The target is the bacterial ribosome assembly RNA-binding protein YhbY.

Target sequence: MSEHTDLSGKQRRHLRSLAYGLKPTVSVGRQGLSQPVLASIQDAYNTAELVKIRLERAWEIDRKEAAAQLADATDSHLIQVLGRTVLLYRPDPDEPAIQLP

Starting binder: SPLAEALVLYRKLVPEKERAKLSSDARITIVIIILQAIEVKHAIKDKKEAGKEIVKVIEELEEKMKKSGLSKKDLDKVLGVGEKLKKKYYGNIQ

This is the structural model for those sequences.
Amino acid sequence: MSEHTDLSGKQRRHLRSLAYGLKPTVSVGRQGLSQPVLASIQDAYNTAELVKIRLERAWEIDRKEAAAQLADATDSHLIQVLGRTVLLYRPDPDEPAIQLP
Amino acid sequence: SPLAEALVLYRKLVPEKERAKLSSDARITIVIIILQAIEVKHAIKDKKEAGKEIVKVIEELEEKMKKSGLSKKDLDKVLGVGEKLKKKYYGNIQ
């Protein structure tokens, strides 16, 4: 489970609205939930607090479980699972760039 | 799945109180190291050869982490987990 404080519904809606129109920067393909995928998410967090992930066709049966595992493994809040897209959030603990309502 | 197995082992090797003291980058690094060990374990049927490859992969990752931006405290914990994994897979197979 994430090591972060739980987010309110209002805060989650805010994060979803900020992510609208963002393009996925990480894809999960045939390799599955492998170490390169986790490394890509870690790299994405170097320049952002929101990371949008595309689950290629292989994940259509277990998308919620895959999203939960990805969030847990990357110390992230799971914000949304919509279609083949997963939205993760991990704030900077000292100076968050995104201000939550 | 290999990631699910990795998360179970992660929580066993790094208890909650220890995880709370780590940066998020250190936590995900530890999960990555554990996951790669598990992936090698599943990919190589000969347990002795799997153990040798796991040690090699962990040591390669540890060398990369020594050049990373992790704090000394975080790096020491990452290396400590690496040692536990090497003992788990190499020591038990010999």

All structures and binding outcomes here are computed predictions, not measurements.

What do the binder swaps S24N and I28V do to the starting design, our first reference? In helix 3, S24 hydrogen-bonds to the target's D75 and touches its R90, while I28 rests against its Q42 and T74. The mutant comes out far behind in the prediction, with no reliable pose from which to read contacts. This patch may be sensitive to small changes in shape.

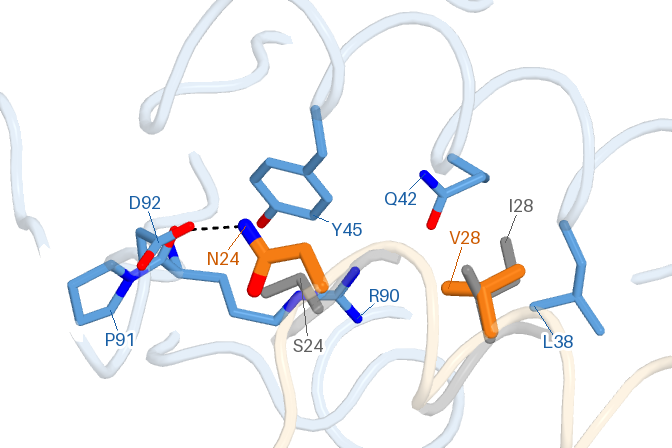
S24N and I28V near target Q42, Y45 and R90, with the old binder overlaid on the new pose, old side chains gray, new ones orange and target residues blue. The close-ups each come from a single predicted structure, whose polar contacts are dashed; the description keeps to bonds found in a majority of the models.

How does the binder fare with L7Y and D25N? L7, in helix 1, lies against target Q69, D72 and A73, and D25, in helix 3, forms a salt bridge with target R90. Binding is predicted to weaken sharply, and the binder's placement becomes uncertain. Tyrosine may be too bulky here, though its effect cannot be separated from the lost charge.

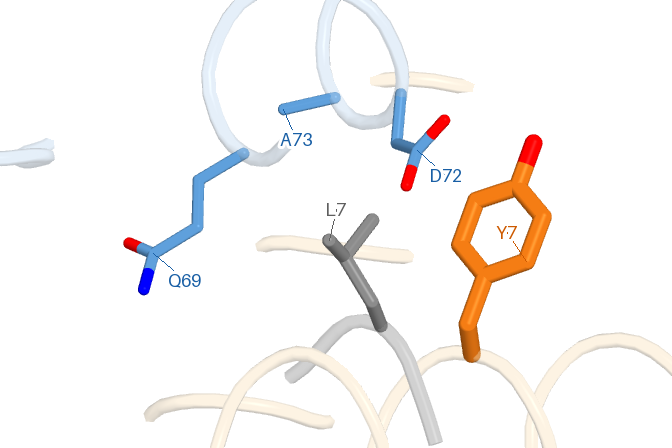
L7Y beside target Q69, D72 and A73.

What about L3H with R27Y? L3, in helix 1, nestles among target L33, Q69 and A73, while R27, in helix 3, touches target E3 and pairs with target D75. This mutant falls far behind in the prediction. No dependable complex emerges, plausibly because a greasy contact turns polar and an acidic patch loses its positive partner.

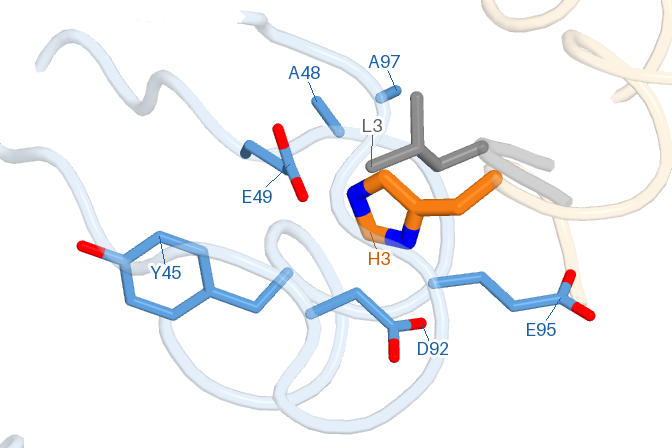
L3H near target Y45, E49 and D92, with the old binder overlaid on the new pose.

And if valine goes in twice, as L7V and R27V? L7 covers target A73 and its neighbors, and R27 bridges to target D75. Predicted binding is much weaker, without a trustworthy pose. Valine is probably too short for either contact, and it has no charge.

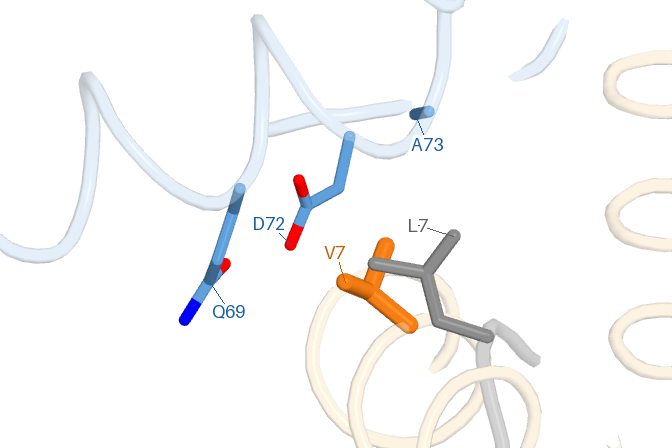
L7V beside target Q69, D72 and A73.

What follows from I28H and E39N? Both sit in helix 3, where I28 meets target Q42 and T74 and E39 only grazes target S34 and Q35. The pair is predicted to weaken binding greatly. The new contacts are uncertain, but I28's closer fit suggests that a rigid histidine ring is the larger problem.

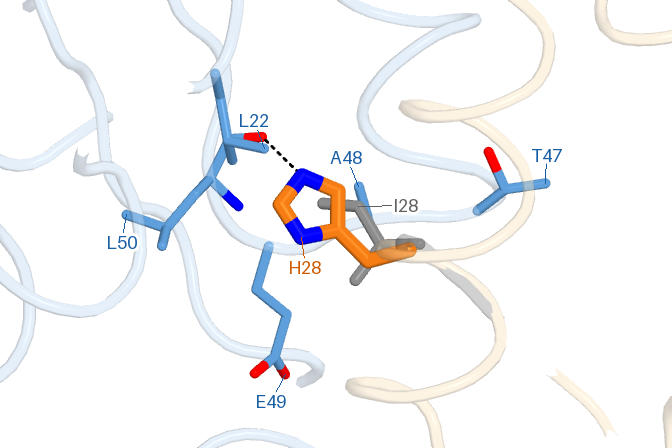
I28H near target L22, T47 and E49, with the old binder overlaid on the new pose.

How do L3V and D25L compare with the reference? L3 reaches target L33, Q69 and A73, and D25 pairs with target R90. The prediction puts the mutant far behind and cannot place it reliably. Valine may leave a gap, while leucine offers nothing polar to an arginine.

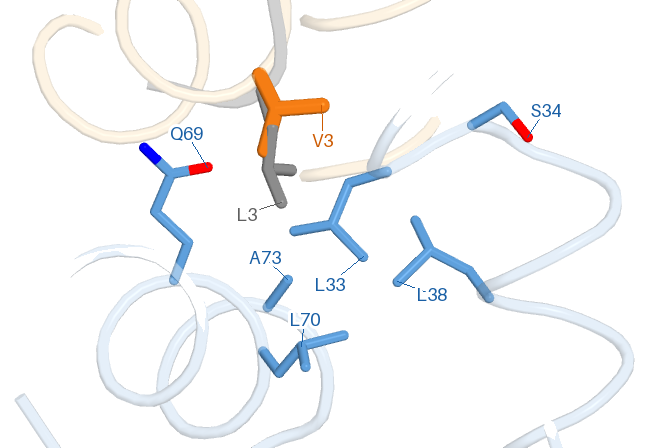
L3V among target L33, Q69 and A73.

What happens with the amides L7Q and S24N? L7 leans on the target helix carrying A73, and S24 hydrogen-bonds to target D75. Modelled binding drops steeply, leaving no clear arrangement. Glutamine likely gives up hydrophobic packing, and asparagine may not reproduce serine's bonding geometry.

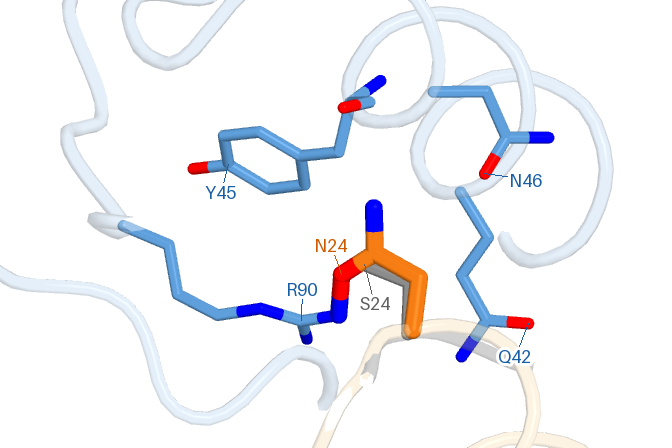
S24N near target Q42, N46 and R90, with the old binder overlaid on the new pose.

What do the tyrosines S24Y and V31Y bring? S24 sits against target D75 and R90, and V31, further along helix 3, touches target A73. They are predicted to weaken binding severely. With no credible pose to inspect, crowding where small residues once sat is only an inference.

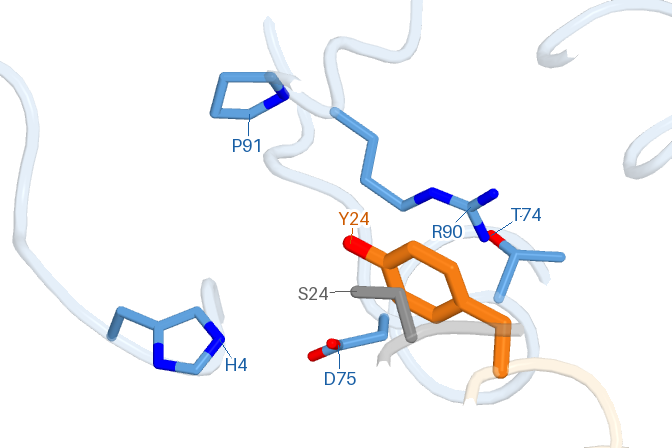
S24Y beside target H4, D75 and R90.

How does S24Q behave alongside R27E? Both original residues engage target D75, by a hydrogen bond and a salt bridge respectively. The mutant trails far behind in the prediction and finds no settled position. Glutamate would be expected to repel the target's E3 and D75, although glutamine may contribute too.

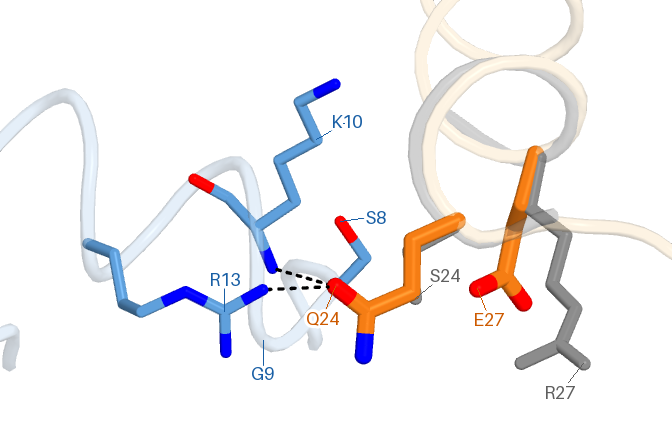
S24Q and R27E near target S8, K10 and R13, with the old binder overlaid on the new pose.

What about the lysines R27K and L35K? R27 pairs with target D75, and binder L35, in helix 3, lies over target S34 and Q35. Computed binding weakens greatly, and the interface is unresolved. R27K keeps its charge whereas L35K puts one on a packing residue, making the latter the likelier cause, though neither is tested alone.

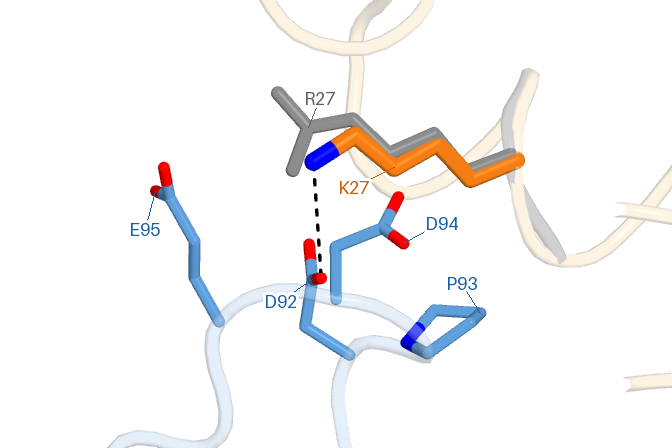
R27K near target D92, D94 and E95, with the old binder overlaid on the new pose.

Where do L3Q and S24N lead? L3 contacts target L33, Q69 and A73, while S24 bonds to target D75. The prediction leaves this mutant far behind, with no dependable contacts. Glutamine probably suits that partly hydrophobic spot poorly, and S24N has always had a partner, so its share is unknown.

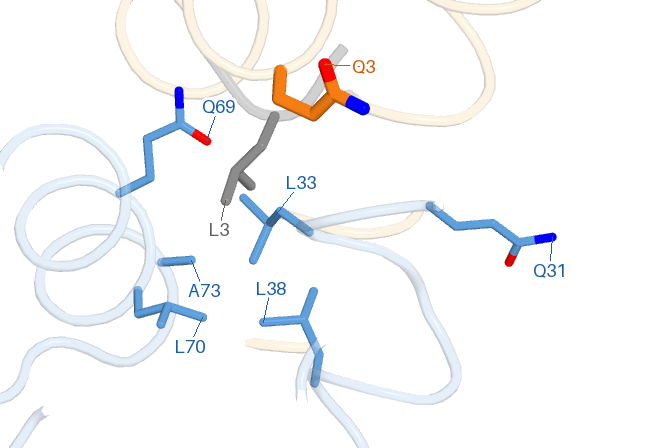
L3Q among target L33, Q69 and A73.

What is the effect of S1T with I32F? The binder's terminal S1 hydrogen-bonds to target Q69, and I32, in helix 3, fits against target Q35 and L38. A large loss of binding is predicted, and the pose is doubtful. Threonine retains a hydroxyl, so suspicion falls more on phenylalanine's bulk.

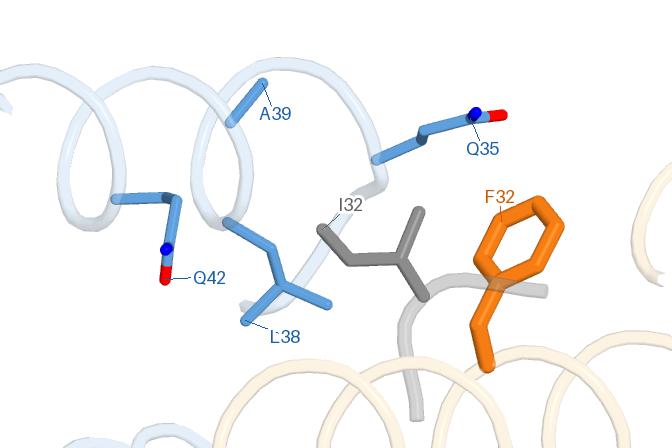
I32F beside target Q35, L38 and A39.

How do the rings of L3Y and S24H fare? L3 tucks against target L33 and A73, and S24 against target D75 and R90. This pair comes out far behind in the prediction. No convincing complex forms, perhaps because both replacements need more room than is available.

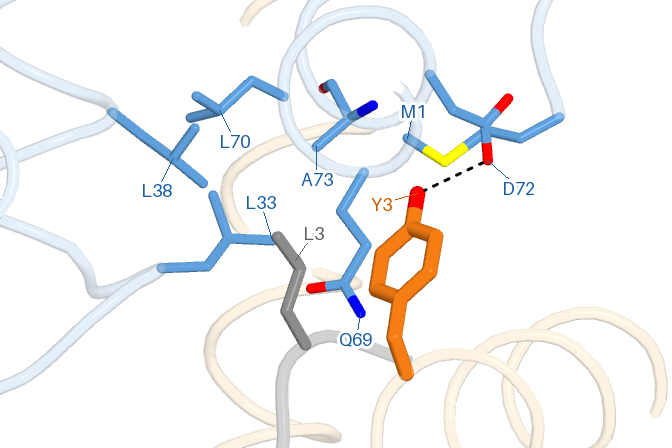
L3Y among target L33, Q69 and A73.

And S1Y with I32Y? S1 bonds to target Q69, while I32 meets target Q35 and L38. Binding is predicted to weaken greatly, with no reliable geometry. The result echoes I32F and suggests that aromatic rings fit poorly there, but both mutants also alter S1.

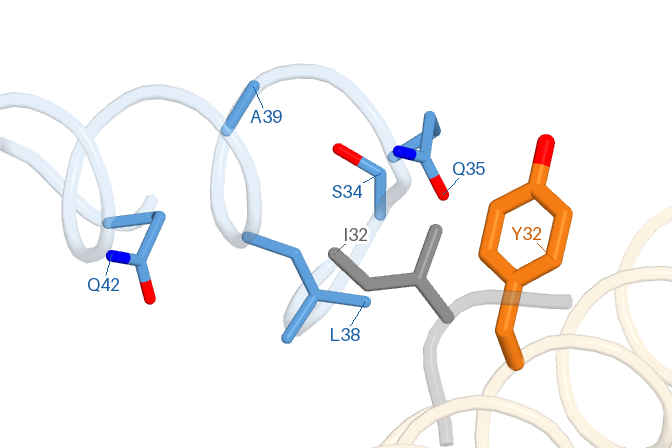
I32Y beside target Q35, L38 and A39.

What comes of D25K and I28T? D25 holds the salt bridge to target R90, and I28 rests on target Q42 and T74. The mutant comes out far ahead in the prediction and becomes the reference. T28 keeps that packing and adds hydrogen bonds to target R90 and the backbone of target T74. K25 gives up the salt bridge but bonds through its own backbone to target Q42. Elsewhere, binder E39 gains a hydrogen bond to the backbone of target Q35, and binder S1 loses its bond to target Q69. Threonine plausibly suits this polar patch by combining a branched shape with a hydroxyl, though neither swap can be credited alone.

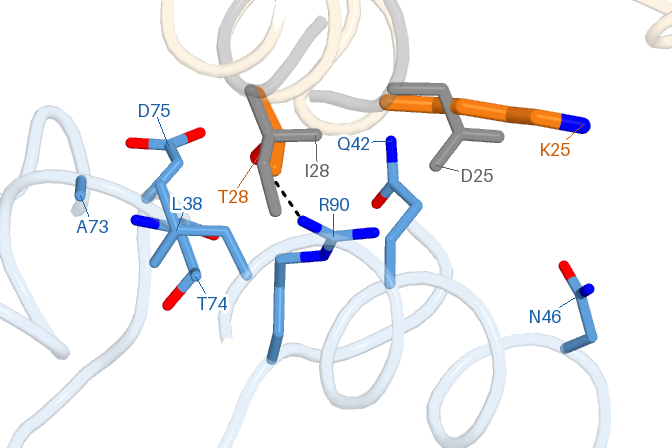
I28T and D25K among target Q42, T74 and R90.

What do R11K and V31Y do to this new reference? R11, in helix 1, forms a salt bridge with target D72, and V31 touches target A73. Predicted binding falls sharply, and the binder cannot be placed with confidence. Both mutants carrying V31Y suffer, hinting at limited space, although lysine's shorter reach could also matter.

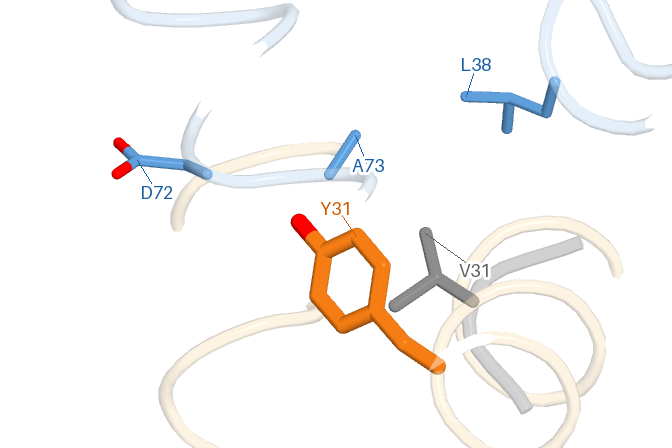
V31Y beside target L38, D72 and A73.

How does R27K fare when paired with M65A? R27 touches target E3 and bridges to target D75, while M65, in helix 4, has no lasting target contact. The pair is predicted to strengthen binding, and both swaps join the reference. K27 forms salt bridges with both target E3 and D75, binder R19 now also presses against that E3, and A65 stays off the interface. Lysine may sit better between the acids, though an indirect effect of M65A remains possible. This also points toward L35K as the earlier liability, albeit in a different background.

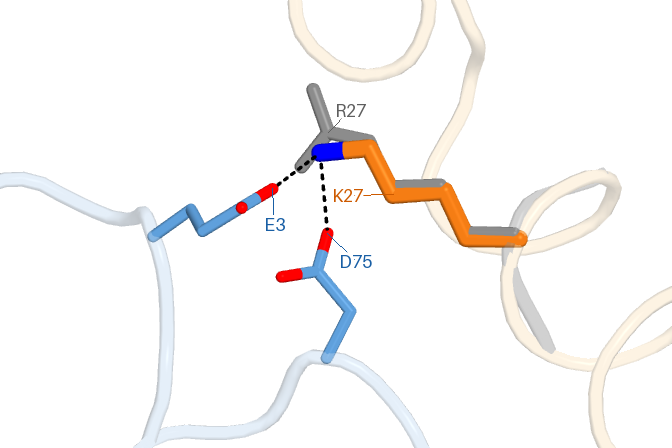
R27K with target E3 and D75.

What changes with L9E and E49K? Neither L9, in helix 1, nor E49, in helix 4, is in steady contact with the target. The mutant comes out about level in the prediction, so the reference stays. The new residues make no lasting contact either, which probably explains why their charges matter little.

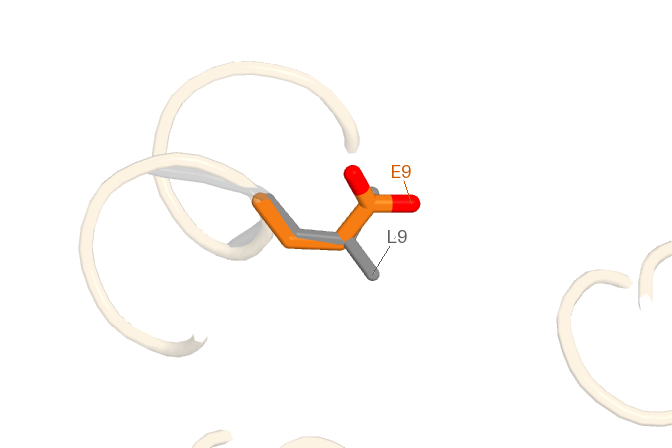
L9E, with no target residue near enough to draw.

What happens with S24F and K27R? S24 hydrogen-bonds to target D75, and K27 bridges target E3 and D75. The swaps are predicted to weaken binding greatly and are not kept. F24 lies against target D75, R90 and P93 without the hydrogen bond, and R27 bridges only to D75. Binder S1 regains its bond to target Q69, and K25 leans on target Q42. However, binder T28 loses its bond to the backbone of target T74, and binder R19 and V31 lose their packing against target E3 and A73, respectively. The ring may be wedging helix 3 out of position, with the return to arginine perhaps adding to the cost.

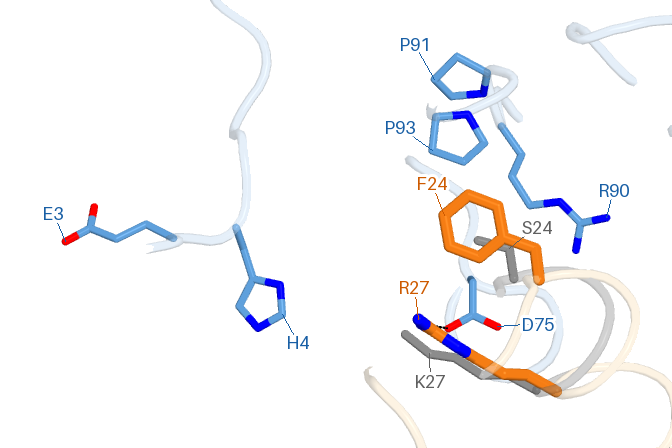
S24F and K27R among target E3, D75, R90 and P93.

Which design comes out best overall? It carries D25K, R27K, I28T and M65A, has a confidently modelled interface, and is far ahead of the start in the prediction.

Final binder: SPLAEALVLYRKLVPEKERAKLSSKAKTTIVIIILQAIEVKHAIKDKKEAGKEIVKVIEELEEKAKKSGLSKKDLDKVLGVGEKLKKKYYGNIQ

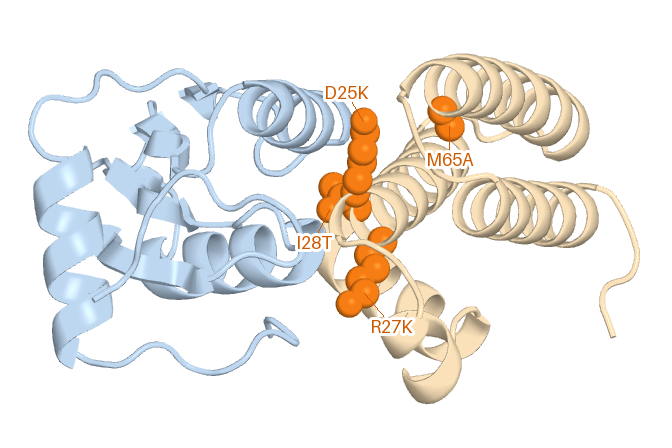
The final complex, with the target pale blue, the binder pale orange and side chains that differ from the start as orange spheres.

So what does YhbY want from a binder? The predictions favor moderately sized aliphatic residues against its helices: binder L3, L7 and V31 around target A73, and binder I32 and L35 along target Q35 and L38. The polar patch at target Q42, T74, D75 and R90 appears to prefer small hydroxyl residues, supplied by binder S24, T28 and T29. Positive side chains meet the target's acids, with binder K27 between E3 and D75, R19 at E3 and R11 at D72. An acid at binder position 25 is dispensable, at least alongside T28.

The predictions disfavor rings at binder positions 3, 7, 24, 28, 31 and 32, shorter or polar replacements for the interface leucines, and loss of the positive charge at 27. Because every mutant combines two swaps, these single-position preferences remain inferences.